Target, a ketosteroid isomerase-like protein from Hephaestia caeni: MTDTPESMNLLADRFFTAVEAGDIDMIANIYAEDGIIWKSFDEIETTAAQSLAYLAGARGRLRDVKYKNIRRSVFAGGFVQQHRYTCIRRSDGKAFDFPACLVVTVQDNRFVRIEEYYDSTNRKELISGD

Starting binder, a 120-residue nanobody (VHH): QVQLQESGGGLVQAGGSLRLSCAASGSLSNMLLIGWYRQAPGKQRELVAHSTIGDIIAYADSVKGRFTISRDNAKNTVYLQMNSLKPEDTAVYYCNALLIISPKGWKRYWGQGTQVTVSS

In silico complex, binder last:
Amino acid sequence: MTDTPESMNLLADRFFTAVEAGDIDMIANIYAEDGIIWKSFDEIETTAAQSLAYLAGARGRLRDVKYKNIRRSVFAGGFVQQHRYTCIRRSDGKAFDFPACLVVTVQDNRFVRIEEYYDSTNRKELISGD
Amino acid sequence: QVQLQESGGGLVQAGGSLRLSCAASGSLSNMLLIGWYRQAPGKQRELVAHSTIGDIIAYADSVKGRFTISRDNAKNTVYLQMNSLKPEDTAVYYCNALLIISPKGWKRYWGQGTQVTVSS
Repeated sequence: MTDTPESMNLLADRFFTAVEAGDIDMIANIYAEDGIIWKSFDEIETTAAQSLAYLAGARGRLRDVKYKNIRRSVFAGGFVQQHRYTCIRRSDGKAFDFPACLVVTVQDNRFVRIEEYYDSTNRKELISGD
Repeated sequence: QVQLQESGGGLVQAGGSLRLSCAASGSLSNMLLIGWYRQAPGKQRELVAHSTIGDIIAYADSVKGRFTISRDNAKNTVYLQMNSLKPEDTAVYYCNALLIISPKGWKRYWGQGTQVTVSS
């Protein structure tokens, strides 16, 4: 039920809280099964299933994941969210803090597409570039 | 291809305890989480607790401090220890597992459910 700004914001809040908590059960309830995640740094489309598997392992690689300074604009069929993404990499304790922008398309209370805009340098450094 | 079998439900007096078990069998290699939902008469099915492959545990607010989820990986079994039971906990409890079944899909598997009834 995402046909009001209030319901769209509630769905978005639920999603980002779930990512911070590593609650992949909630994320799977929000993703459309045929959903797509696109990222600006490599312009590769990944599936919702690939994203779920990645997020299921994220807490083993990252801690203290937070979305800060959230600014969200709701539109018919989705939202745009600007925020800072912060976390600590477990392998070396390095802290990350960088700006991001997400454009999310919502259909039938499910995320059908997420377009993530990050600087490619930040993404590459975070994954340890091996 | 995955089968989930719950056990341990029953009738218990308020303030009592029960331990539910869920044995998982079949093709389990890509399981991302396993856990418990419940559904009371006339209500929507709700999350009770789950445990992910990365050992992240979540509980519904209504059961925090009273229920404990745990896993025995050697037996592919998840447990729900329910203490300080209340009449409001009366429901059918379902085991649920989420598995990646292909690069483009996942599937939830449900057990048949086990009845928990808490009398006042």

The site is largely helical. One stretch of the target presents Ile24, Asp25, Ala28 and Asn29, and another Ala48, Ala49, Leu52, Ala53, Ala56 and Arg59. Loop residues Gly22, Asp23 and Tyr31 to Glu33 border them, along with Thr47 on a strand. Numbering is sequential along each chain and follows no antibody scheme. All structures and changes in binding described here are computed, not measured. Each step applies one or more swaps to the baseline, the best design so far.

Step 1 is W106R in CDR3. The binder's Trp106 lies against target Ala28, Tyr31, Glu33, Ala48, Ala49 and Leu52. Once the swap is made, the binder is predicted to grip the target far more loosely than the baseline does. The variant has no reliable pose, and the baseline stands. A broad indole suits this mostly nonpolar patch, which a flexible, charged arginine probably cannot cover, even with Glu33 nearby.

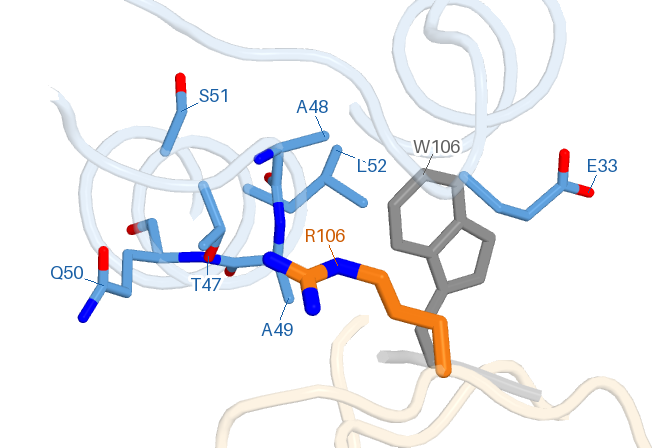
W106R laid onto the baseline pose near target Glu33, Ala48, Ala49 and Leu52, with the old side chain gray, the new one orange and target residues blue. In every panel, a dashed line is a polar contact in that particular model; the description keeps to bonds found in a majority of the models.

Step 2 is R108K, also in CDR3. The binder's Arg108 forms a salt bridge with target Asp25 and hydrogen bonds to the Asp25 backbone and to Asn29. The swap is predicted to leave binding about unchanged and is not retained. Lysine keeps the salt bridge and the Asn29 bond but loses the backbone bond, while binder framework residue Tyr37 moves its hydrogen bond from target Asp25 to Asp23. A long, positive side chain appears sufficient here.

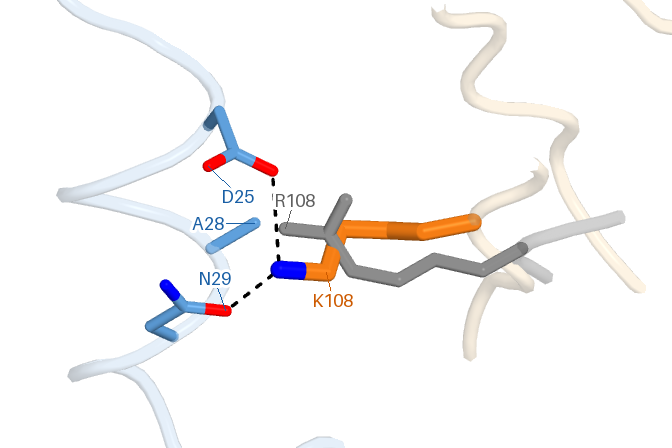
R108K beside target Asp25, Ala28 and Asn29.

Step 3 combines G54L in CDR2 with G105M and R108N in CDR3. The two glycines only graze target Ala56 and Ala49, respectively, while Arg108 engages Asp25 and Asn29. This variant is probably much looser than the baseline, lacks a dependable pose and is dropped. The short, neutral asparagine cannot form the salt bridge, which is a plausible cause, although the two glycine replacements cannot be excluded.

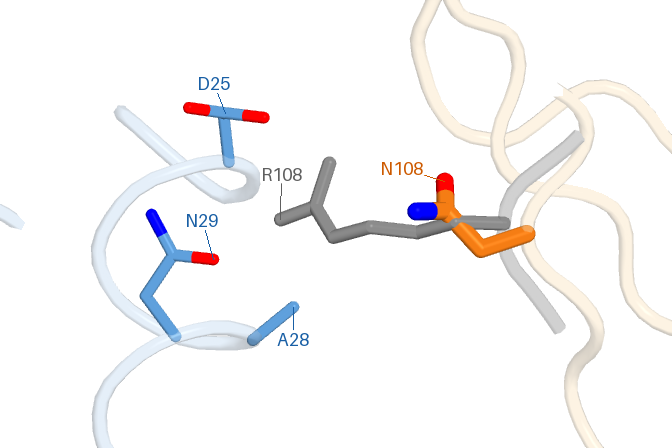
R108N laid onto the baseline pose near target Asp25, Ala28 and Asn29.

Step 4 combines T52I and G54A in CDR2 with S102N in CDR3. All are marginal contacts: Thr52 with target Gly22 and Ile24, Gly54 with Ala56, and Ser102 with Ala49. In the presence of these swaps, modelled binding appears essentially unaffected, so the baseline stays. The pose shifts, and binder Ile52 meets target Ala56, while Ala54 and Asn102 find no stable partner. Binder Ala58 reaches target Arg59, but Leu33 and Tyr37 leave target Asp25, and binder Lys64 approaches the like-charged target Arg90. Gains and losses may cancel.

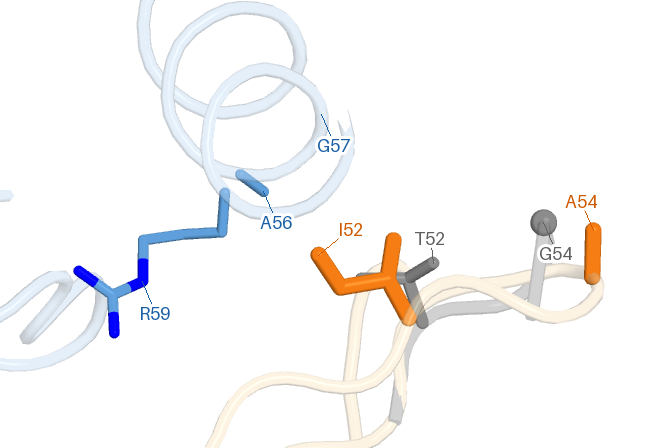
T52I and G54A near target Ala56, Gly57 and Arg59, with the old binder laid onto the new pose.

Step 5 is L33S in CDR1, where Leu33 rests against target Ile24 and Asp25. With this swap, the binder is expected to hold the target far more tightly, and the variant becomes the baseline. Ser33 hydrogen bonds to Asp25, which binder Tyr37 no longer does. Binder Leu32 leaves target Leu52 and Ala53, but CDR2 gains contacts: His50 hydrogen bonds to target Asp23, Ile53 meets Ile24, and Ile56 meets Asp23. Removing a bulky hydrophobic group from beside a carboxylate probably lets this face settle closer, so size may matter more than the new hydroxyl.

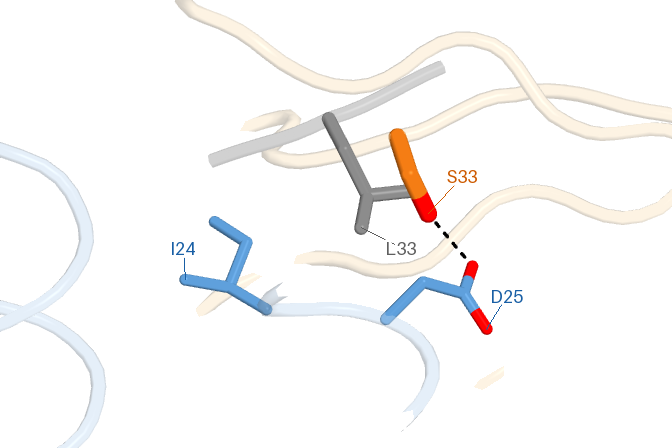
L33S beside target Ile24 and Asp25.

Step 6 combines S33A, I56V and K104H, one in each CDR. Ser33 bonds to target Asp25, Ile56 contacts Gly22, Asp23 and Arg59, and Lys104 skims Glu33, Thr47 and Ala49. The computation predicts roughly unchanged binding, and the set is not kept. Ala33 makes only faint contact with Asp25, but binder Tyr37 regains its hydrogen bond there. Val56 keeps target Gly22 and Arg59, and His104 rests on Thr47. The serine hydroxyl thus seems dispensable, perhaps because Tyr37 can substitute.

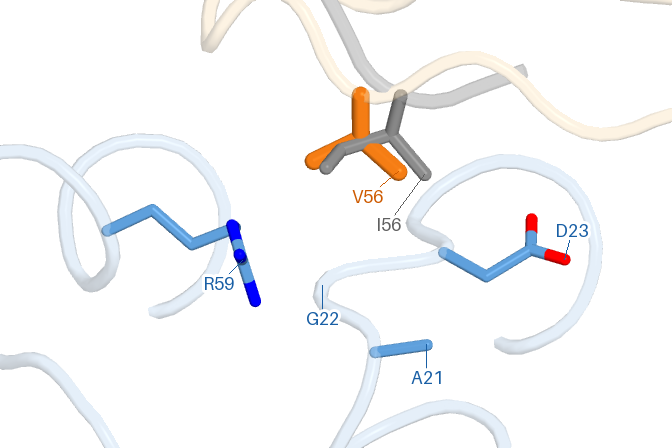
I56V near target Ala21, Gly22, Asp23 and Arg59.

Step 7 combines S33N, I56R and R108L. Ser33 and Arg108 both bond to target Asp25, and Ile56 lies along Gly22, Asp23 and Arg59. The result is probably far looser than the baseline, with no trustworthy pose, and is discarded. Leucine removes the salt bridge, arginine puts a positive charge near target Arg59, and asparagine adds bulk at position 33. Any of these could be responsible.

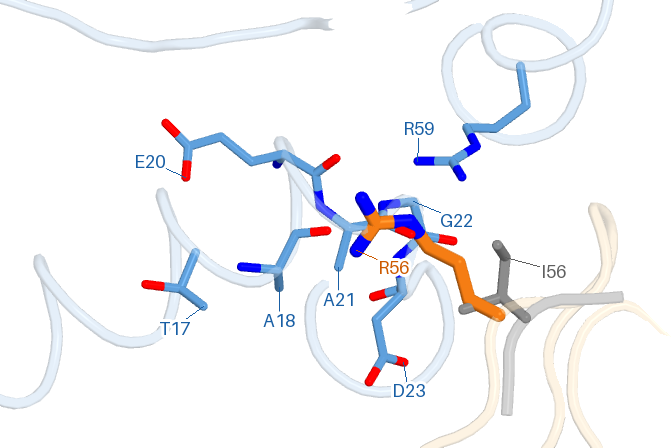
I56R laid onto the baseline pose near target Ala21, Gly22, Asp23 and Arg59.

Step 8 combines L32F and S33D in CDR1 with W106F. Leu32 touches target Ile24, Ser33 bonds to Asp25, and Trp106 covers the patch around Ala28, Tyr31 and Leu52. With these swaps, predicted binding appears greatly diminished, no credible pose emerges, and the baseline is retained. Asp33 would face the like charge of target Asp25, Phe106 would cover less surface, and Phe32 might crowd its neighbours. Phenylalanine at 106 therefore cannot be judged on its own.

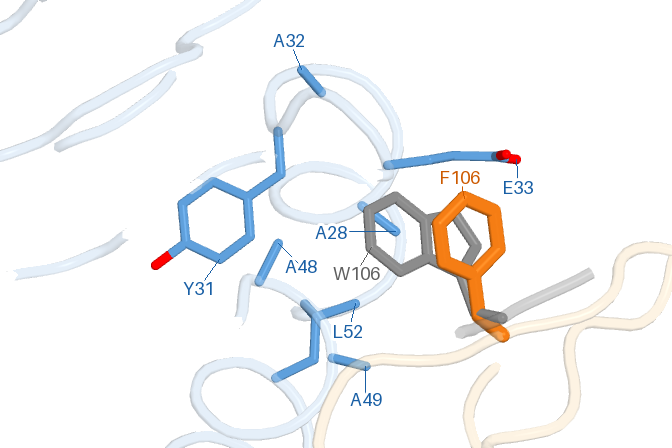
W106F laid onto the baseline pose near target Ala28, Tyr31, Glu33, Ala49 and Leu52.

Step 9 is L98K in CDR3, where Leu98 sits against target Asp25 and Ala28. Once lysine is introduced, the modelled grip is much looser than that of the baseline, and the swap is rejected. The pose cannot be assigned with confidence. Although Asp25 offers an opposite charge, the position probably needs nonpolar packing against Ala28, and binder Arg108 already pairs with that carboxylate.

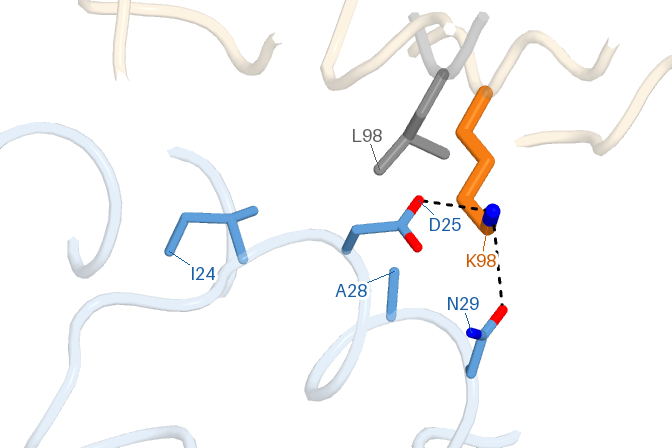
L98K near target Ile24, Asp25, Ala28 and Asn29.

Step 10 pairs G54A and I56V in CDR2. Gly54 has no persistent partner, and Ile56 contacts target Gly22, Asp23 and Arg59. The pair is predicted to strengthen binding and enters the baseline. Ala54 now touches Arg59, and Val56 adds Ala21 to the earlier contacts. Binder Ile100 returns to target Ala49, while Ile53 leaves Ile24. Compact nonpolar groups may fit well along the aliphatic part of Arg59. Each swap has already appeared in a neutral combination, so neither can take sole credit.

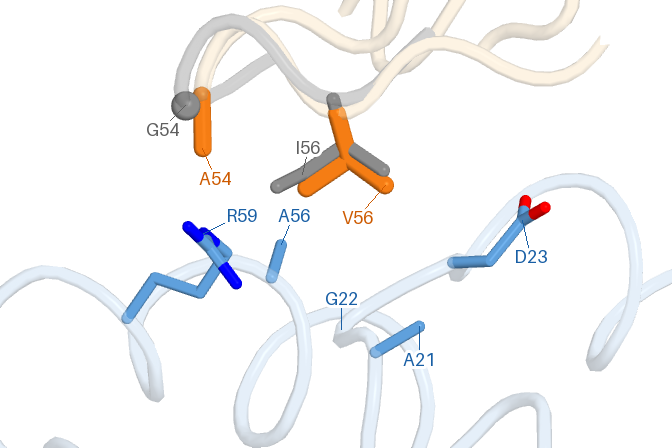
G54A and I56V near target Ala21, Gly22, Asp23, Ala56 and Arg59.

Step 11 is I100P in CDR3, where Ile100 leans on target Ala49. This variant is probably far looser than the baseline and is set aside. Pro100 has no lasting target contact, and binder Pro103 loses its backbone hydrogen bond to target Thr47. Binder Leu32 and Leu98 also release target Ile24 and Asp25, respectively. Such widespread losses suggest that proline, which restricts the backbone and lacks an amide hydrogen, distorts the loop.

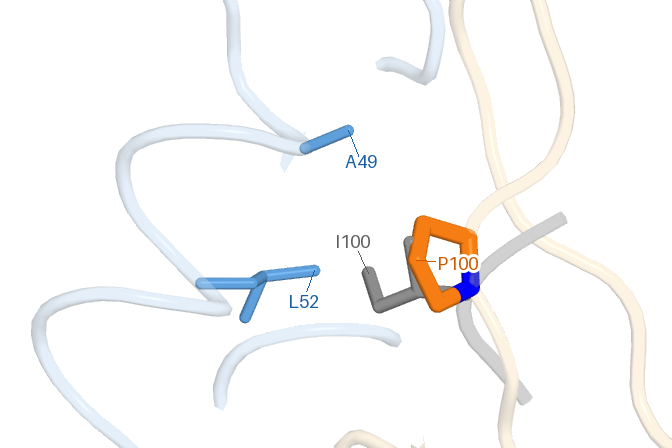
I100P near target Ala49 and Leu52.

Step 12 is K104S, at a CDR3 residue that only brushes target Glu33, Thr47 and Ala49. In its presence, computed binding appears about the same, and the baseline keeps lysine. Ser104 makes the same faint contacts, and binder Tyr37 gains a hydrogen bond to target Asn29. The lysine charge seems to contribute little despite the nearby glutamate.

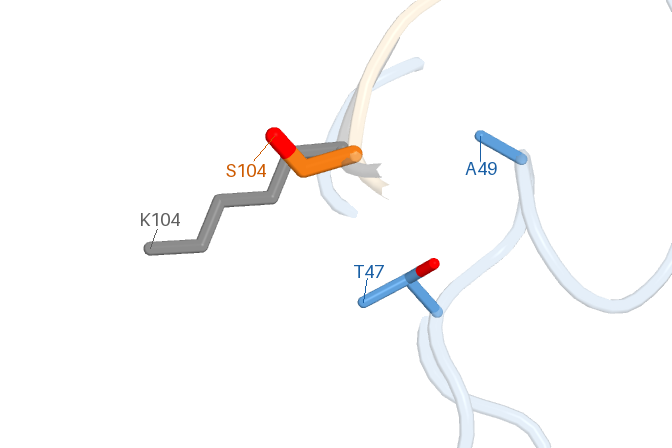
K104S near target Thr47 and Ala49.

Step 13 combines A58I in CDR2 with I100V and K104S. Ala58 is in slight contact with target Asp23, Ile100 rests on Ala49, and Lys104 remains peripheral. The variant is expected to grip about as tightly as the baseline and is not adopted. Ile58 lies against Asp23, Val100 only grazes Ala49 and Ala53, and Ser104 stays marginal. Binder Leu32 trades target Ile24 for Leu52, Ala53 and Ala56, and Ser33 loses Asp25. The tolerance of valine suggests that proline's cost at 100 arises mainly from the backbone.

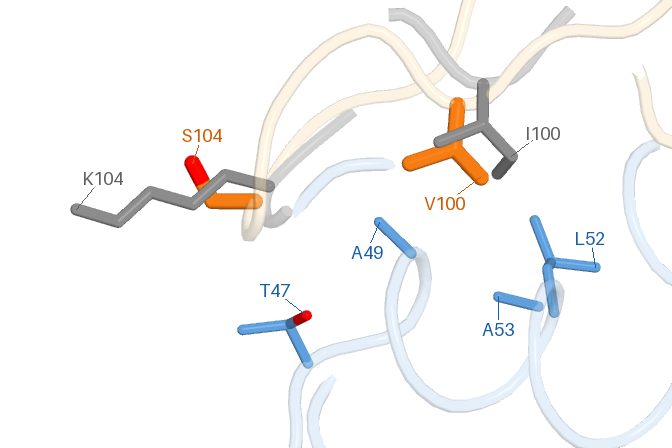
I100V and K104S near target Thr47, Ala49, Leu52 and Ala53.

Step 14 pairs S33G with G105E. Ser33 bonds to target Asp25, and Gly105 lightly touches Ala49. The swaps are predicted to leave binding much as it is, and neither is carried forward. Gly33 has no consistent target contact, and Glu105 stays at the margin. Binder Tyr37 again takes over Asp25, while His50 and Val56 lose target Asp23. This supports the inference that position 33 chiefly needs to be small.

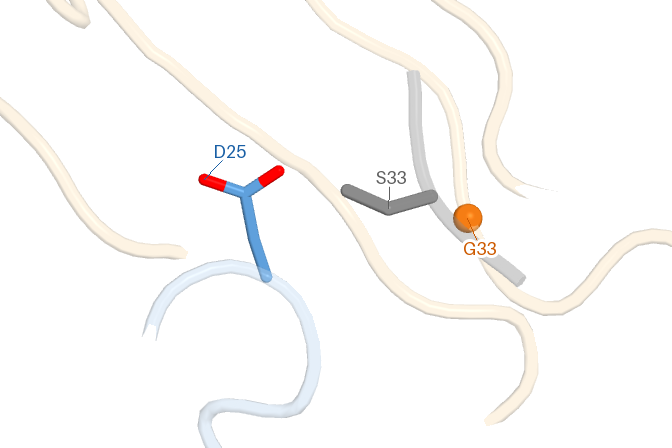
S33G beside target Asp25.

Step 15 combines M31L in CDR1 with A54I and A58I in CDR2. Met31 has no regular target contact, Ala54 touches target Arg59, and Ala58 grazes Asp23. This variant is probably tighter than the baseline and replaces it. Ile54 reaches both Gly57 and Arg59, Ile58 rests on Asp23, and Leu31 remains off the interface. Binder Tyr37 replaces Ser33 at target Asp25, and Val56 loses Asp23. Greater nonpolar coverage by CDR2 is a likely explanation, but no swap is isolated, and Ile58 made the same contact in the neutral step 13.

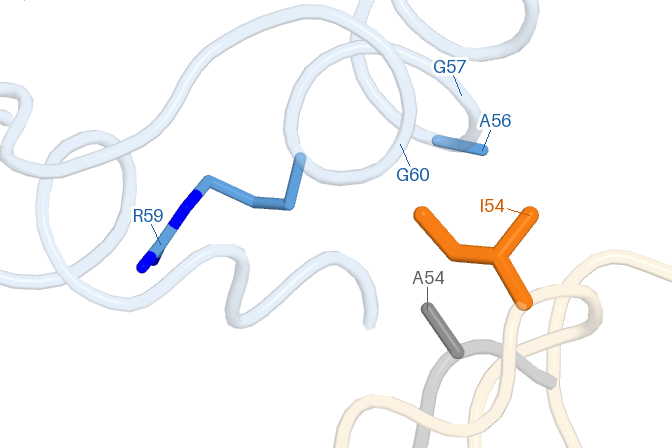
A54I near target Ala56, Gly57, Arg59 and Gly60.

The best design overall is that of step 15. It carries M31L, L33S, G54I, I56V and A58I relative to the start, has a confidently modelled interface, and is predicted to bind far more strongly than the starting nanobody.

Its sequence is: QVQLQESGGGLVQAGGSLRLSCAASGSLSNLLSIGWYRQAPGKQRELVAHSTIIDVIIYADSVKGRFTISRDNAKNTVYLQMNSLKPEDTAVYYCNALLIISPKGWKRYWGQGTQVTVSS

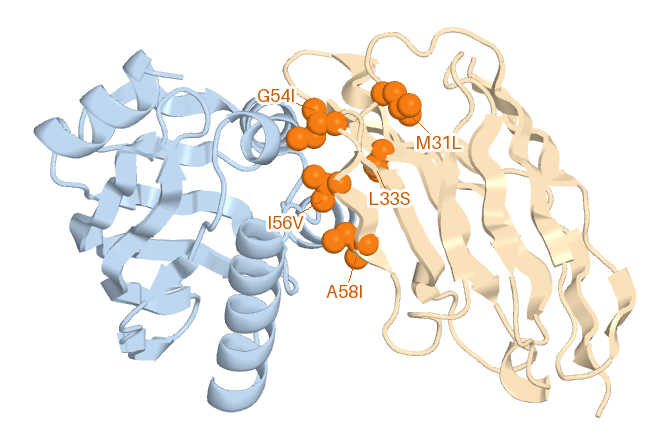
The final complex, with the target pale blue, the binder pale orange and side chains that differ from the start shown as orange spheres.

For this target, the predictions favor a CDR3 that places Trp106 on the patch formed by target Ala28, Tyr31, Ala48, Ala49 and Leu52, with nonpolar Leu98 against Ala28. They favor arginine or lysine at binder position 108 for target Asp25 and Asn29, and isoleucine or valine at 100, in a loop that lets the Pro103 backbone bond to target Thr47. Binder position 33 is best kept small, with serine or framework Tyr37 supplying a hydrogen bond to target Asp25. In CDR2, the favored arrangement has Ile54 and Val56 along target Arg59, and His50 and Ile58 at target Asp23, although their individual contributions are unresolved. Binder position 104 is permissive.

The predictions argue most directly against a positive charge at binder position 98 or 106, proline at 100 and a bulky leucine at 33. Loss of the charge at 108, an acid at 33 and arginine at 56 are also suspect, but that evidence comes only from combined swaps.